The site on this target, the cobalamin biosynthesis protein CbiX from the Nitrospinae/Tectomicrobia group, posed a problem of mixed chemistry. A helix offered proline, isoleucine, glycine and tryptophan as surfaces to pack against, but glutamates and arginines lay among and around them, and charged groups are costly to shield from water unless they find a partner.

Target sequence: MPKTKLAVLLLGHGSQAASANEAMHRVEADLRGRHPGWIVESAFLEINRPSIPEGIEICAGWGAERIVLLPYFLHLGNHVAQDLPRLMAEGQARHPGIEIILGPHLGYHPKLAEIVQERLDEALEGVPARA

Starting minibinder, 94 residues: MKEKKVSKKDLKEALKLAEKAVKAAKEKGLLDKEKKKAVKKTIKKIRKAIKSGGSIEDIVLFLAVLFAFPIRDQEDNKEAKRLYKKFEKIVEEQ

A model of the two together, with the target as the first chain:
Amino acid sequence: MPKTKLAVLLLGHGSQAASANEAMHRVEADLRGRHPGWIVESAFLEINRPSIPEGIEICAGWGAERIVLLPYFLHLGNHVAQDLPRLMAEGQARHPGIEIILGPHLGYHPKLAEIVQERLDEALEGVPARA
Amino acid sequence: MKEKKVSKKDLKEALKLAEKAVKAAKEKGLLDKEKKKAVKKTIKKIRKAIKSGGSIEDIVLFLAVLFAFPIRDQEDNKEAKRLYKKFEKIVEEQ
């Protein structure tokens, strides 16, 4: 039996700044490398393409049987928290045969504290010797 | 006028713009075999929906998907971006 064809749709805010989405795209590349059988796509709340509805259609067009919307945000504002379930429900209505799931945003995770520590260490590398 | 009207003629014009954007992406080598297949399927769906009088909102969404292939934020496709702006004017109230 073939495995369920999984799509991961990473959700960004969108930005006019050319480099703003670079970190998320690196995470996409890492996921594709680790999981060559997954569909990995990005979509955006505003400004950049594809939009979240477009991203859902792209994943469906690739033959996804399950689409996980995964918000690449540390914070969810009120508008985003309301919009994402609505957009998911609209996509689900267009695709009754595909399981569409809204996953949790990044929020708090102990690994984020580790990342913060590493960024601090990097910032201090160019500073003259402590004490 | 404030009337929101997107005619069948408007939708056909929008499809021509989307097809031009896809052609530009193909010429740049941006469409592999699977993307070409997905594009063909999407165009067929759009044509069917226009002919049968399907939901304008769905048709506009499917048209926008065709532009998403050439306009990804990782790819600088000026022609596709220009065509997309023309598409927006057709499907939005002015």

All structures and binding outcomes described here were predicted from models of the complex, and none was measured.

At the start, the binder's helix 3 laid Leu61, Ala64, Val65, Ala68 and Phe69 along the target's helical stretch from Pro53 to Trp62. From binder helix 2, Lys35 reached target Trp62. Binder Arg72, in a loop, formed a salt bridge with target Glu41, and binder Tyr84, in helix 4, hydrogen-bonded to target Arg49. Each mutant carried one swap in the binder and was compared with its parent, the best design up to that point.

## Leu61Asn in helix 3

The Leu61Asn swap was predicted to leave the binder far less able to bind the target. Leucine had rested against target Pro53, Glu54, Glu57 and Arg94, whereas the mutant could not be placed reliably. The leucine probably covered the proline ring and the hydrocarbon stems of the charged residues, a job poorly suited to a small polar amide. Leucine was retained.

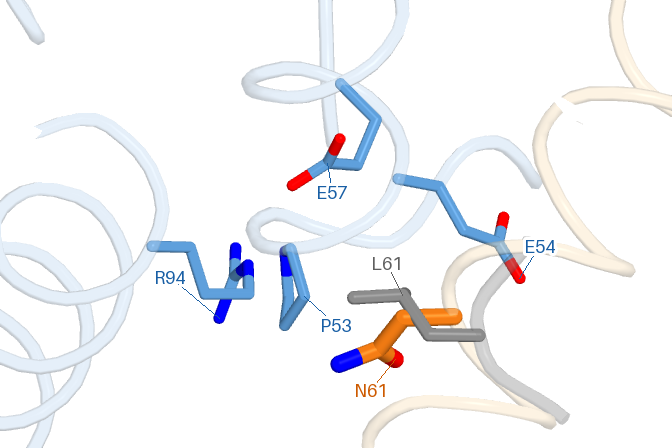
Leu61Asn beside target Pro53, Glu54, Glu57 and Arg94, with the old side chain in gray, the new one in orange and target residues in blue. Here and below, any dashes link polar atoms that lie close in one sampled model; the text follows the consensus of the predictions, so the two can differ.

## Asp73Asn in the loop after helix 3

When it came to Asp73Asn, predicted binding got worse, and the swap was dropped. The aspartate had no consistent target partner, and the mutant's binding position was uncertain. Since asparagine keeps nearly the same shape, the negative charge may have mattered, but the parent's contacts did not show how.

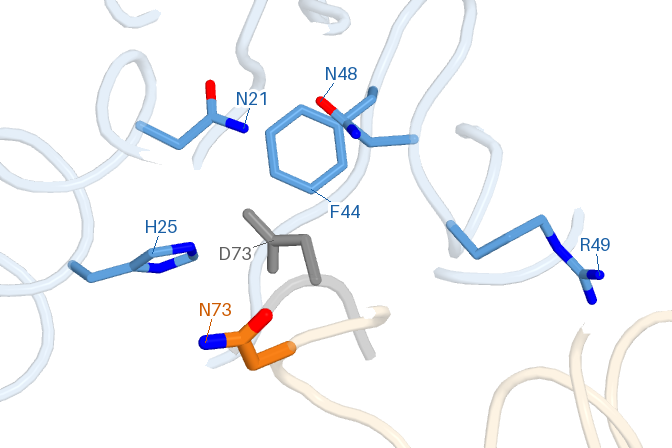
Asp73Asn laid onto the parent's pose, near target Asn21, His25, Phe44, Asn48 and Arg49.

## Ala38Arg in helix 2

In the Ala38Arg mutant, the modelled interaction with the target was weakened. Alanine had only grazed target Gly61, and with arginine no dependable complex emerged. A charged guanidinium group was probably a poor match for the largely nonpolar patch around target Ile58, Gly61 and Trp62. The parent stood.

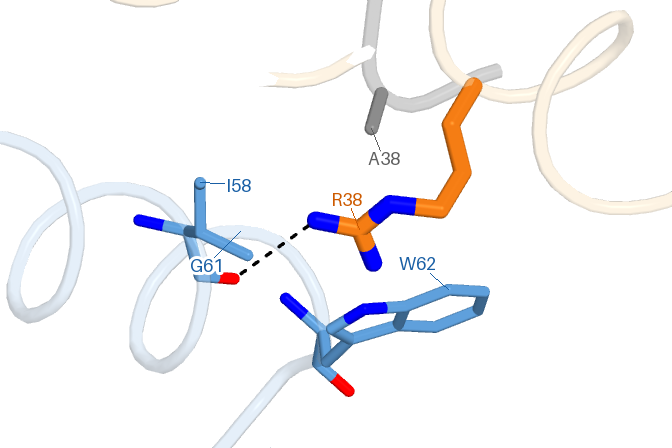
Ala38Arg with target Ile58, Gly61 and Trp62.

## Glu34Trp in helix 2

With Glu34Trp in place, the binder was expected to bind about as before. Glutamate had made no lasting contact, while tryptophan lay against target Lys5 and Trp62 and the binder shifted on the target. The new packing may have been offset by that movement, and the swap was not kept.

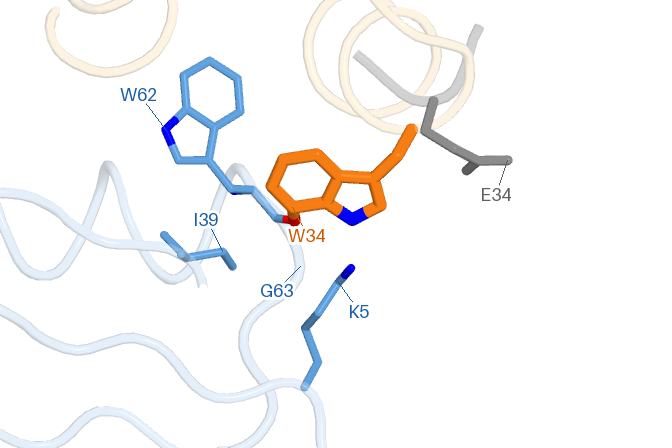
Glu34Trp with the old binder laid onto the new pose, near target Lys5, Ile39, Trp62 and Gly63.

## Asp58Tyr in helix 3

The computed effect of Asp58Tyr on affinity was strongly detrimental. Aspartate had only brushed target Arg94, yet the mutant had no well-defined placement. Opposite charges attract without close packing, so losing the carboxylate may have been costly, or the ring may have crowded the interface. The starting design remained the parent.

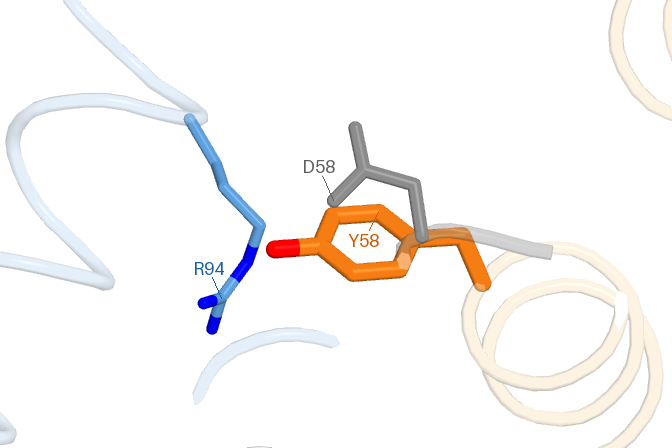
Asp58Tyr beside target Arg94.

## Ala38Phe in helix 2

The Ala38Phe mutant was predicted to be a stronger binder than the parent. Where alanine had scarcely reached target Gly61, the ring packed against target Ile58, Gly61 and Trp62. The binder shifted, and its Phe62 gained contact with target Glu57. Glycine leaves an open patch on a helix surface, which a flat, uncharged ring probably covered in a way that arginine could not. This mutant became the parent.

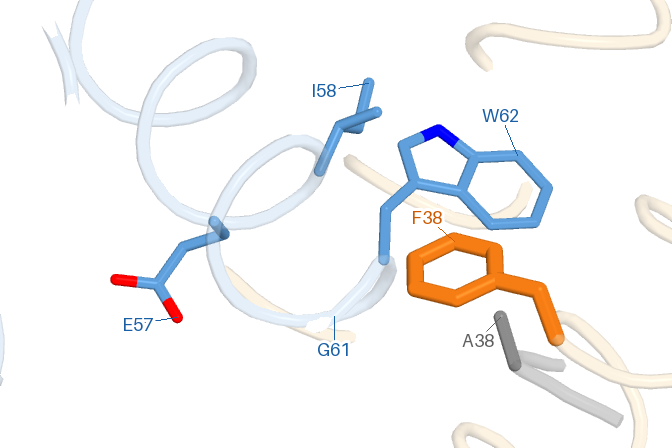
Ala38Phe with target Glu57, Ile58, Gly61 and Trp62.

## Val65His in helix 3

Modelling suggested that Val65His left the binder much less able to bind. Valine had sat against target Glu54 and Glu57 in the middle of the interface, and histidine yielded no trustworthy arrangement. Its larger, more polar ring probably did not fit between the closely apposed helices. Valine stayed.

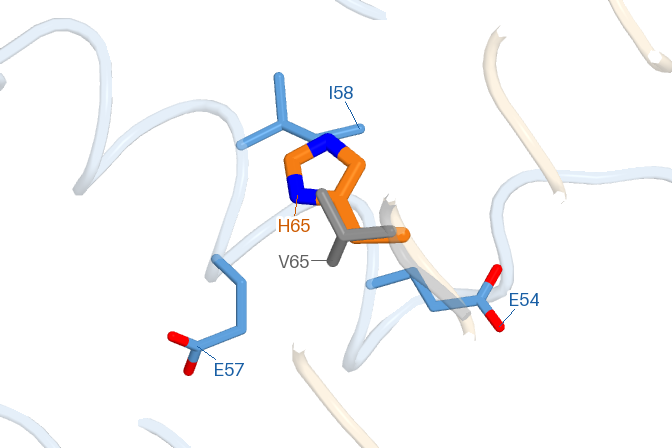
Val65His laid onto the parent's pose, with target Glu54, Glu57 and Ile58.

## Phe38Tyr in helix 2

As for Phe38Tyr, predicted binding stayed about where it was. Tyrosine kept the packing against target Ile58, Gly61 and Trp62 and added hydrogen bonds to the backbone of target Glu57 and Ile58. Binder Asp73 gained hydrogen bonds to target Asn21 and His25 and contact with target Asn48, while binder Phe62 lost touch with target Glu57.

The ring appeared to supply the benefit at this position. New hydrogen bonds replace ones made with water, which may explain why they brought no clear gain. Phenylalanine was carried forward.

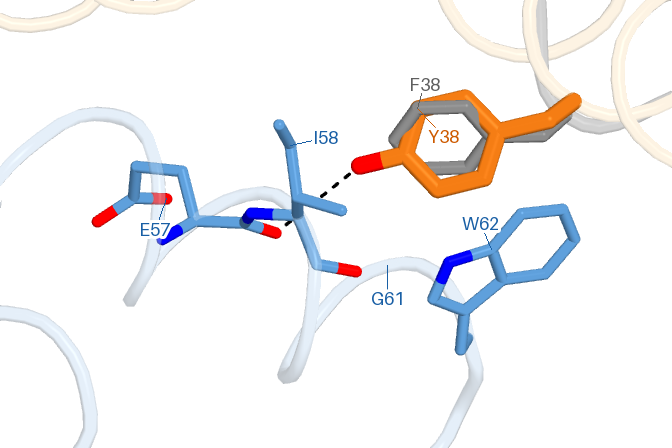
Phe38Tyr with target Glu57, Ile58, Gly61 and Trp62.

## Val65Arg in helix 3

In the Val65Arg mutant, the computed interaction was greatly weakened, and the swap was discarded. Valine's neighbours, target Glu54 and Glu57, might seem to invite a positive charge, but no reliable complex formed in the model. Together with the histidine result, this suggested that the position needed compact packing against the glutamates' stems.

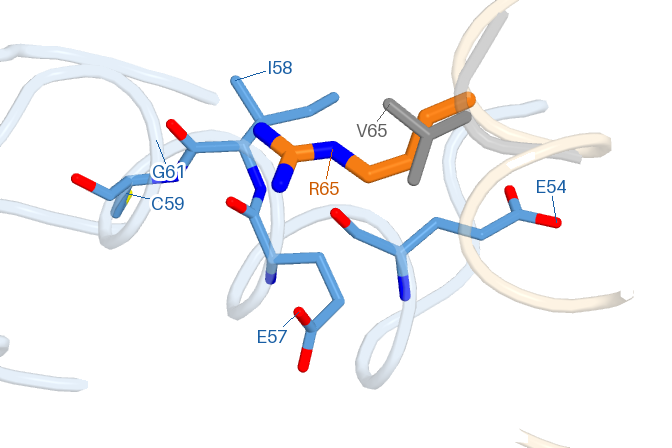
Val65Arg laid onto the parent's pose, with target Glu54, Glu57, Ile58, Cys59 and Gly61.

## Glu88Asn in helix 4

Once Glu88Asn was introduced, the binder was predicted to hold the target much as before. Glutamate had formed a salt bridge with target Arg49, and asparagine found no regular partner. The bridge evidently contributed little, as is common for ion pairs that compete with water. The parent was unchanged.

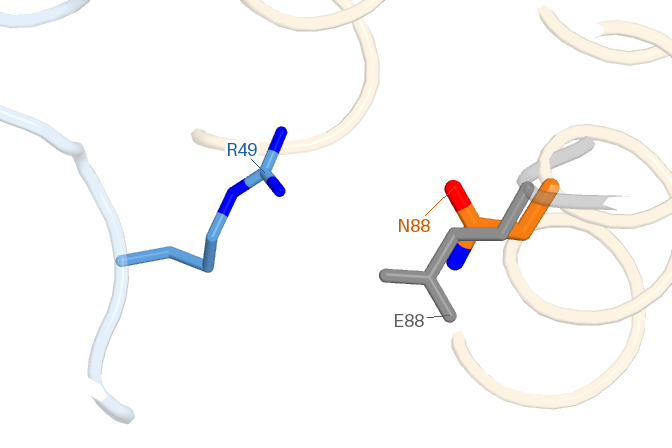
Glu88Asn beside target Arg49.

## Ala68Lys in helix 3

The expected effect of Ala68Lys on affinity was severely detrimental. Alanine had made glancing contact with target Pro50 and Ile58, and the lysine mutant could not be positioned with confidence. The swap probably forced a charge against these nonpolar residues, close to the like charge of target Arg49. Alanine was kept.

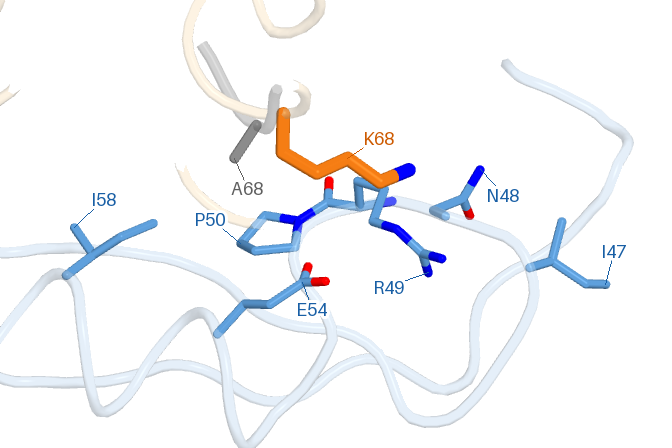
Ala68Lys laid onto the parent's pose, with target Ile47, Asn48, Arg49, Pro50, Glu54 and Ile58.

## Leu61Lys in helix 3

The Leu61Lys mutant was modelled as a far weaker binder than the parent and was set aside. Leucine's packing against target Pro53, Glu54, Glu57 and Arg94 gave way to an uncertain complex. Lysine has a long hydrocarbon stem, but it apparently could not replace a branched, uncharged side chain, even with glutamates nearby.

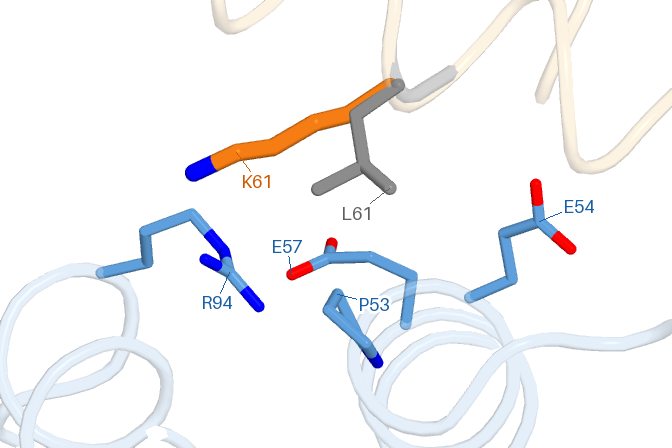
Leu61Lys laid onto the parent's pose, with target Pro53, Glu54, Glu57 and Arg94.

## Ala64Pro in helix 3

Ala64Pro was predicted to leave the binder far less capable of binding. Alanine had nestled against target Glu54, and the mutant had no convincing binding mode. Proline lacks the backbone amide hydrogen that a helix needs, so it probably distorted the main binding helix. The swap was rejected, though it said little about which other side chains might fit.

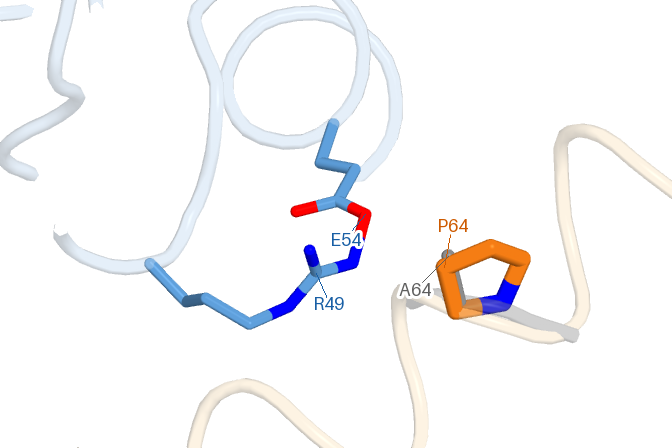
Ala64Pro with target Arg49 and Glu54.

## Leu61Asn on the Phe38 parent

When Leu61Asn was tried on the parent carrying Phe38, predicted binding again got much worse. Leucine had still been in contact with target Pro53, Glu54, Glu57 and Arg94, and asparagine again left the placement unresolved. The added ring on helix 2 seemingly could not make up for this loss, so leucine remained.

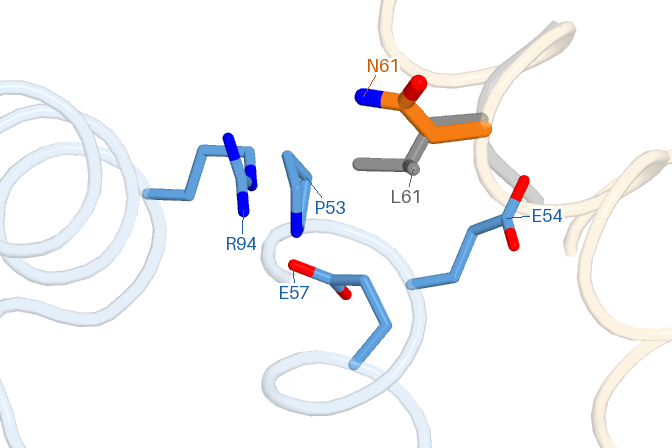
Leu61Asn laid onto the parent's pose, with target Pro53, Glu54, Glu57 and Arg94.

## Thr42Gln in helix 2

In the Thr42Gln mutant, the modelled interaction was greatly strengthened. Neither threonine nor glutamine made persistent contact with the target, but binder Lys45, about a turn along the helix, gained a salt bridge with target Glu57. Glutamine favors helices more than beta-branched threonine does, so it may have steadied helix 2 and helped position the lysine. The contacts alone did not explain the size of the gain. Ala38Phe/Thr42Gln became the parent.

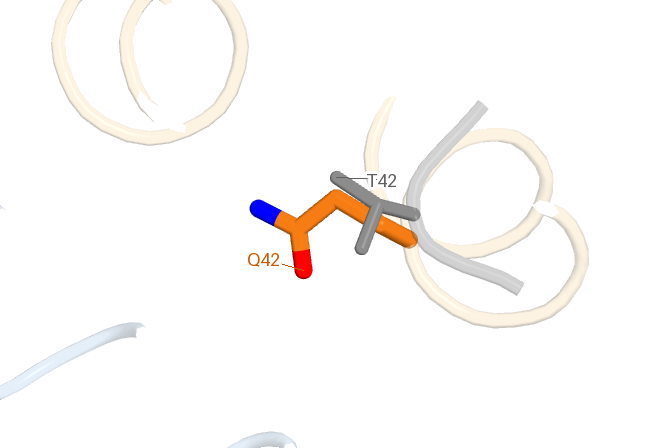
Thr42Gln, with no target residue close enough to be drawn.

## Leu61Gln in helix 3

With Leu61Gln in place, the binder was expected to bind far more loosely, and the swap was not kept. Leucine's seat among target Pro53, Glu54, Glu57 and Arg94 was replaced by no credible arrangement. Glutamine is longer than asparagine and lacks lysine's charge, so the common cause was most likely the loss of leucine's nonpolar shape.

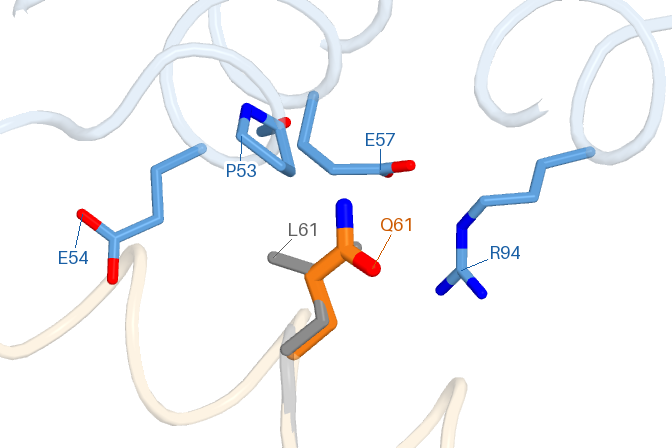
Leu61Gln with target Pro53, Glu54, Glu57 and Arg94.

## Ala68Met in helix 3

For Ala68Met, no appreciable effect on affinity was expected. Alanine had lightly touched target Ile58, whereas methionine packed against target Arg49, Pro50 and Ile58. Binder Val65 also gained contact with target Ile58, but packing was lost between binder Glu34 and target Trp62, and between binder Tyr84 and target Arg49.

These changes may have cancelled out. Tolerance of a long neutral chain suggested that lysine's difficulty here had been charge more than size. The parent kept alanine.

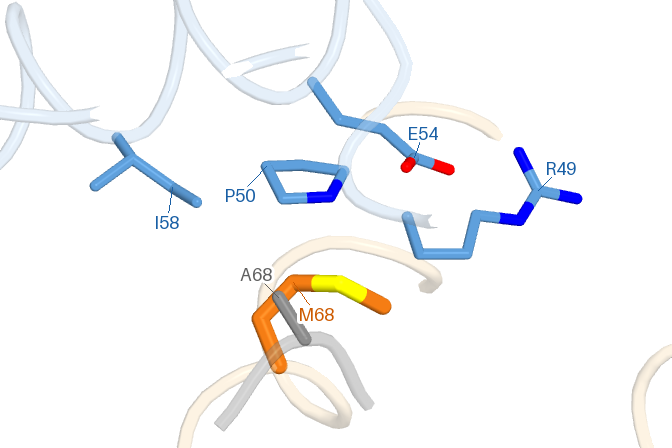
Ala68Met with target Arg49, Pro50, Glu54 and Ile58.

## Lys35Phe in helix 2

The Lys35Phe mutant was computed to be a stronger binder than the parent. Lysine had lain against target Trp62, which phenylalanine only skimmed. Binder Glu34 lost its contact with that tryptophan, while binder Val65 gained packing against target Ile58. The helices may have settled together more favorably, but the same changes at Glu34 and Val65 had accompanied Ala68Met without benefit, so the cause remained unclear. The swap was carried forward.

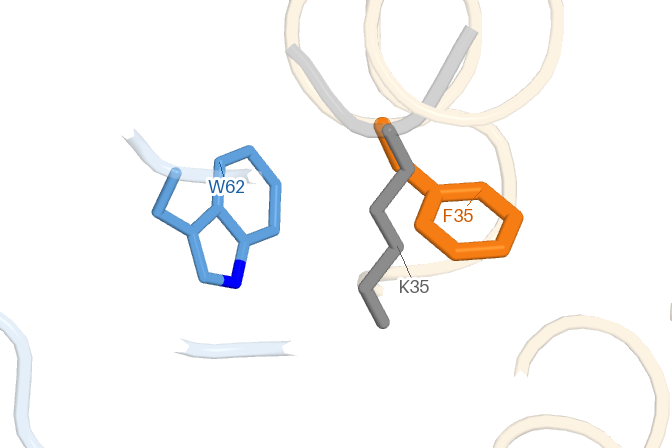
Lys35Phe beside target Trp62.

## Leu63Ala in helix 3

Leu63Ala was predicted to leave the binder much less able to bind the target. Leucine had made no sustained target contact, yet the alanine mutant could not be placed reliably. The leucine may have supported the binder's own core, holding helix 3 in position from behind. The swap was dropped.

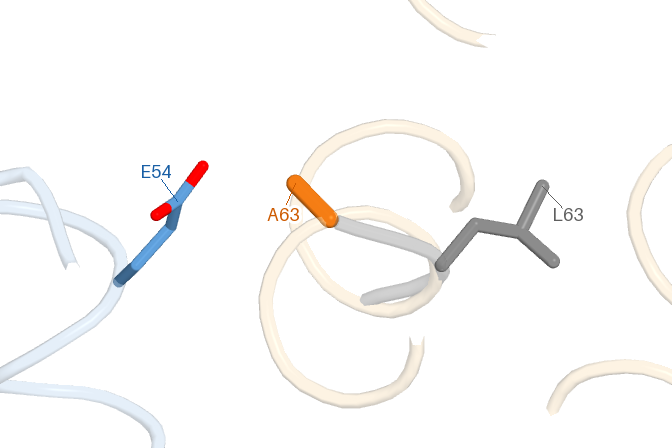
Leu63Ala laid onto the parent's pose, with target Glu54.

## The final design and the target's preferences

The best design was Lys35Phe/Ala38Phe/Thr42Gln, which had a confidently modelled interface and was predicted to bind far better than the start.

Final sequence: MKEKKVSKKDLKEALKLAEKAVKAAKEKGLLDKEFKKFVKKQIKKIRKAIKSGGSIEDIVLFLAVLFAFPIRDQEDNKEAKRLYKKFEKIVEEQ

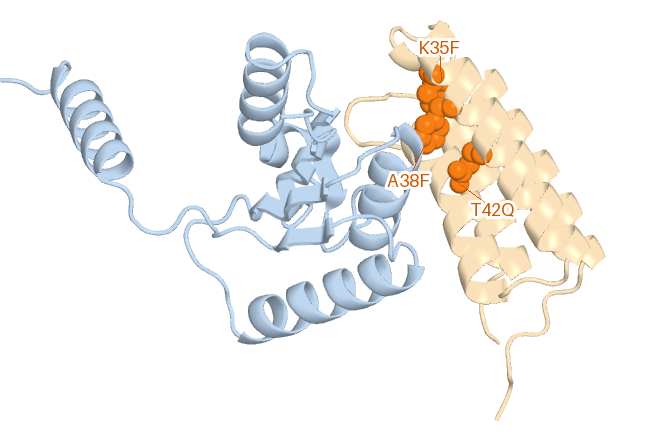
The whole final complex, with the target in pale blue, the binder in pale orange and the side chains that differ from the start as orange spheres.

The predictions favored a nonpolar face on binder helix 3, even opposite charged target residues. That meant a branched hydrophobic side chain, Leu61, against target Pro53, Glu54, Glu57 and Arg94, a compact Val65 against target Glu54, Glu57 and Ile58, and a helix-compatible Ala64 against target Glu54. Binder position 68, by target Pro50, accepted uncharged alanine or methionine. Binder Phe62 and Phe69 completed the face against target Glu57 and Ile58, respectively, but were never varied.

On binder helix 2, the predictions favored phenylalanine or tyrosine at position 38 over target Ile58, Gly61 and Trp62, along with Gln42 and Phe35, whose benefits appeared indirect. Polar contacts bordered this packing, joining binder Lys45 to target Glu57, binder Asp73 to target Asn21 and His25, and binder Tyr84 to target Arg49.

The binder changes that the predictions disfavored were polar or charged side chains at positions 61 and 65, positive charge at 38 and 68, and proline at 64. They also argued for keeping Asp58, Leu63 and Asp73, although these had shown little or no target contact when swapped. Extra contacts from Trp34, Tyr38 or Met68 in the binder brought no clear predicted gain, so matching each position's shape and polarity appeared to matter more than touching more of the target.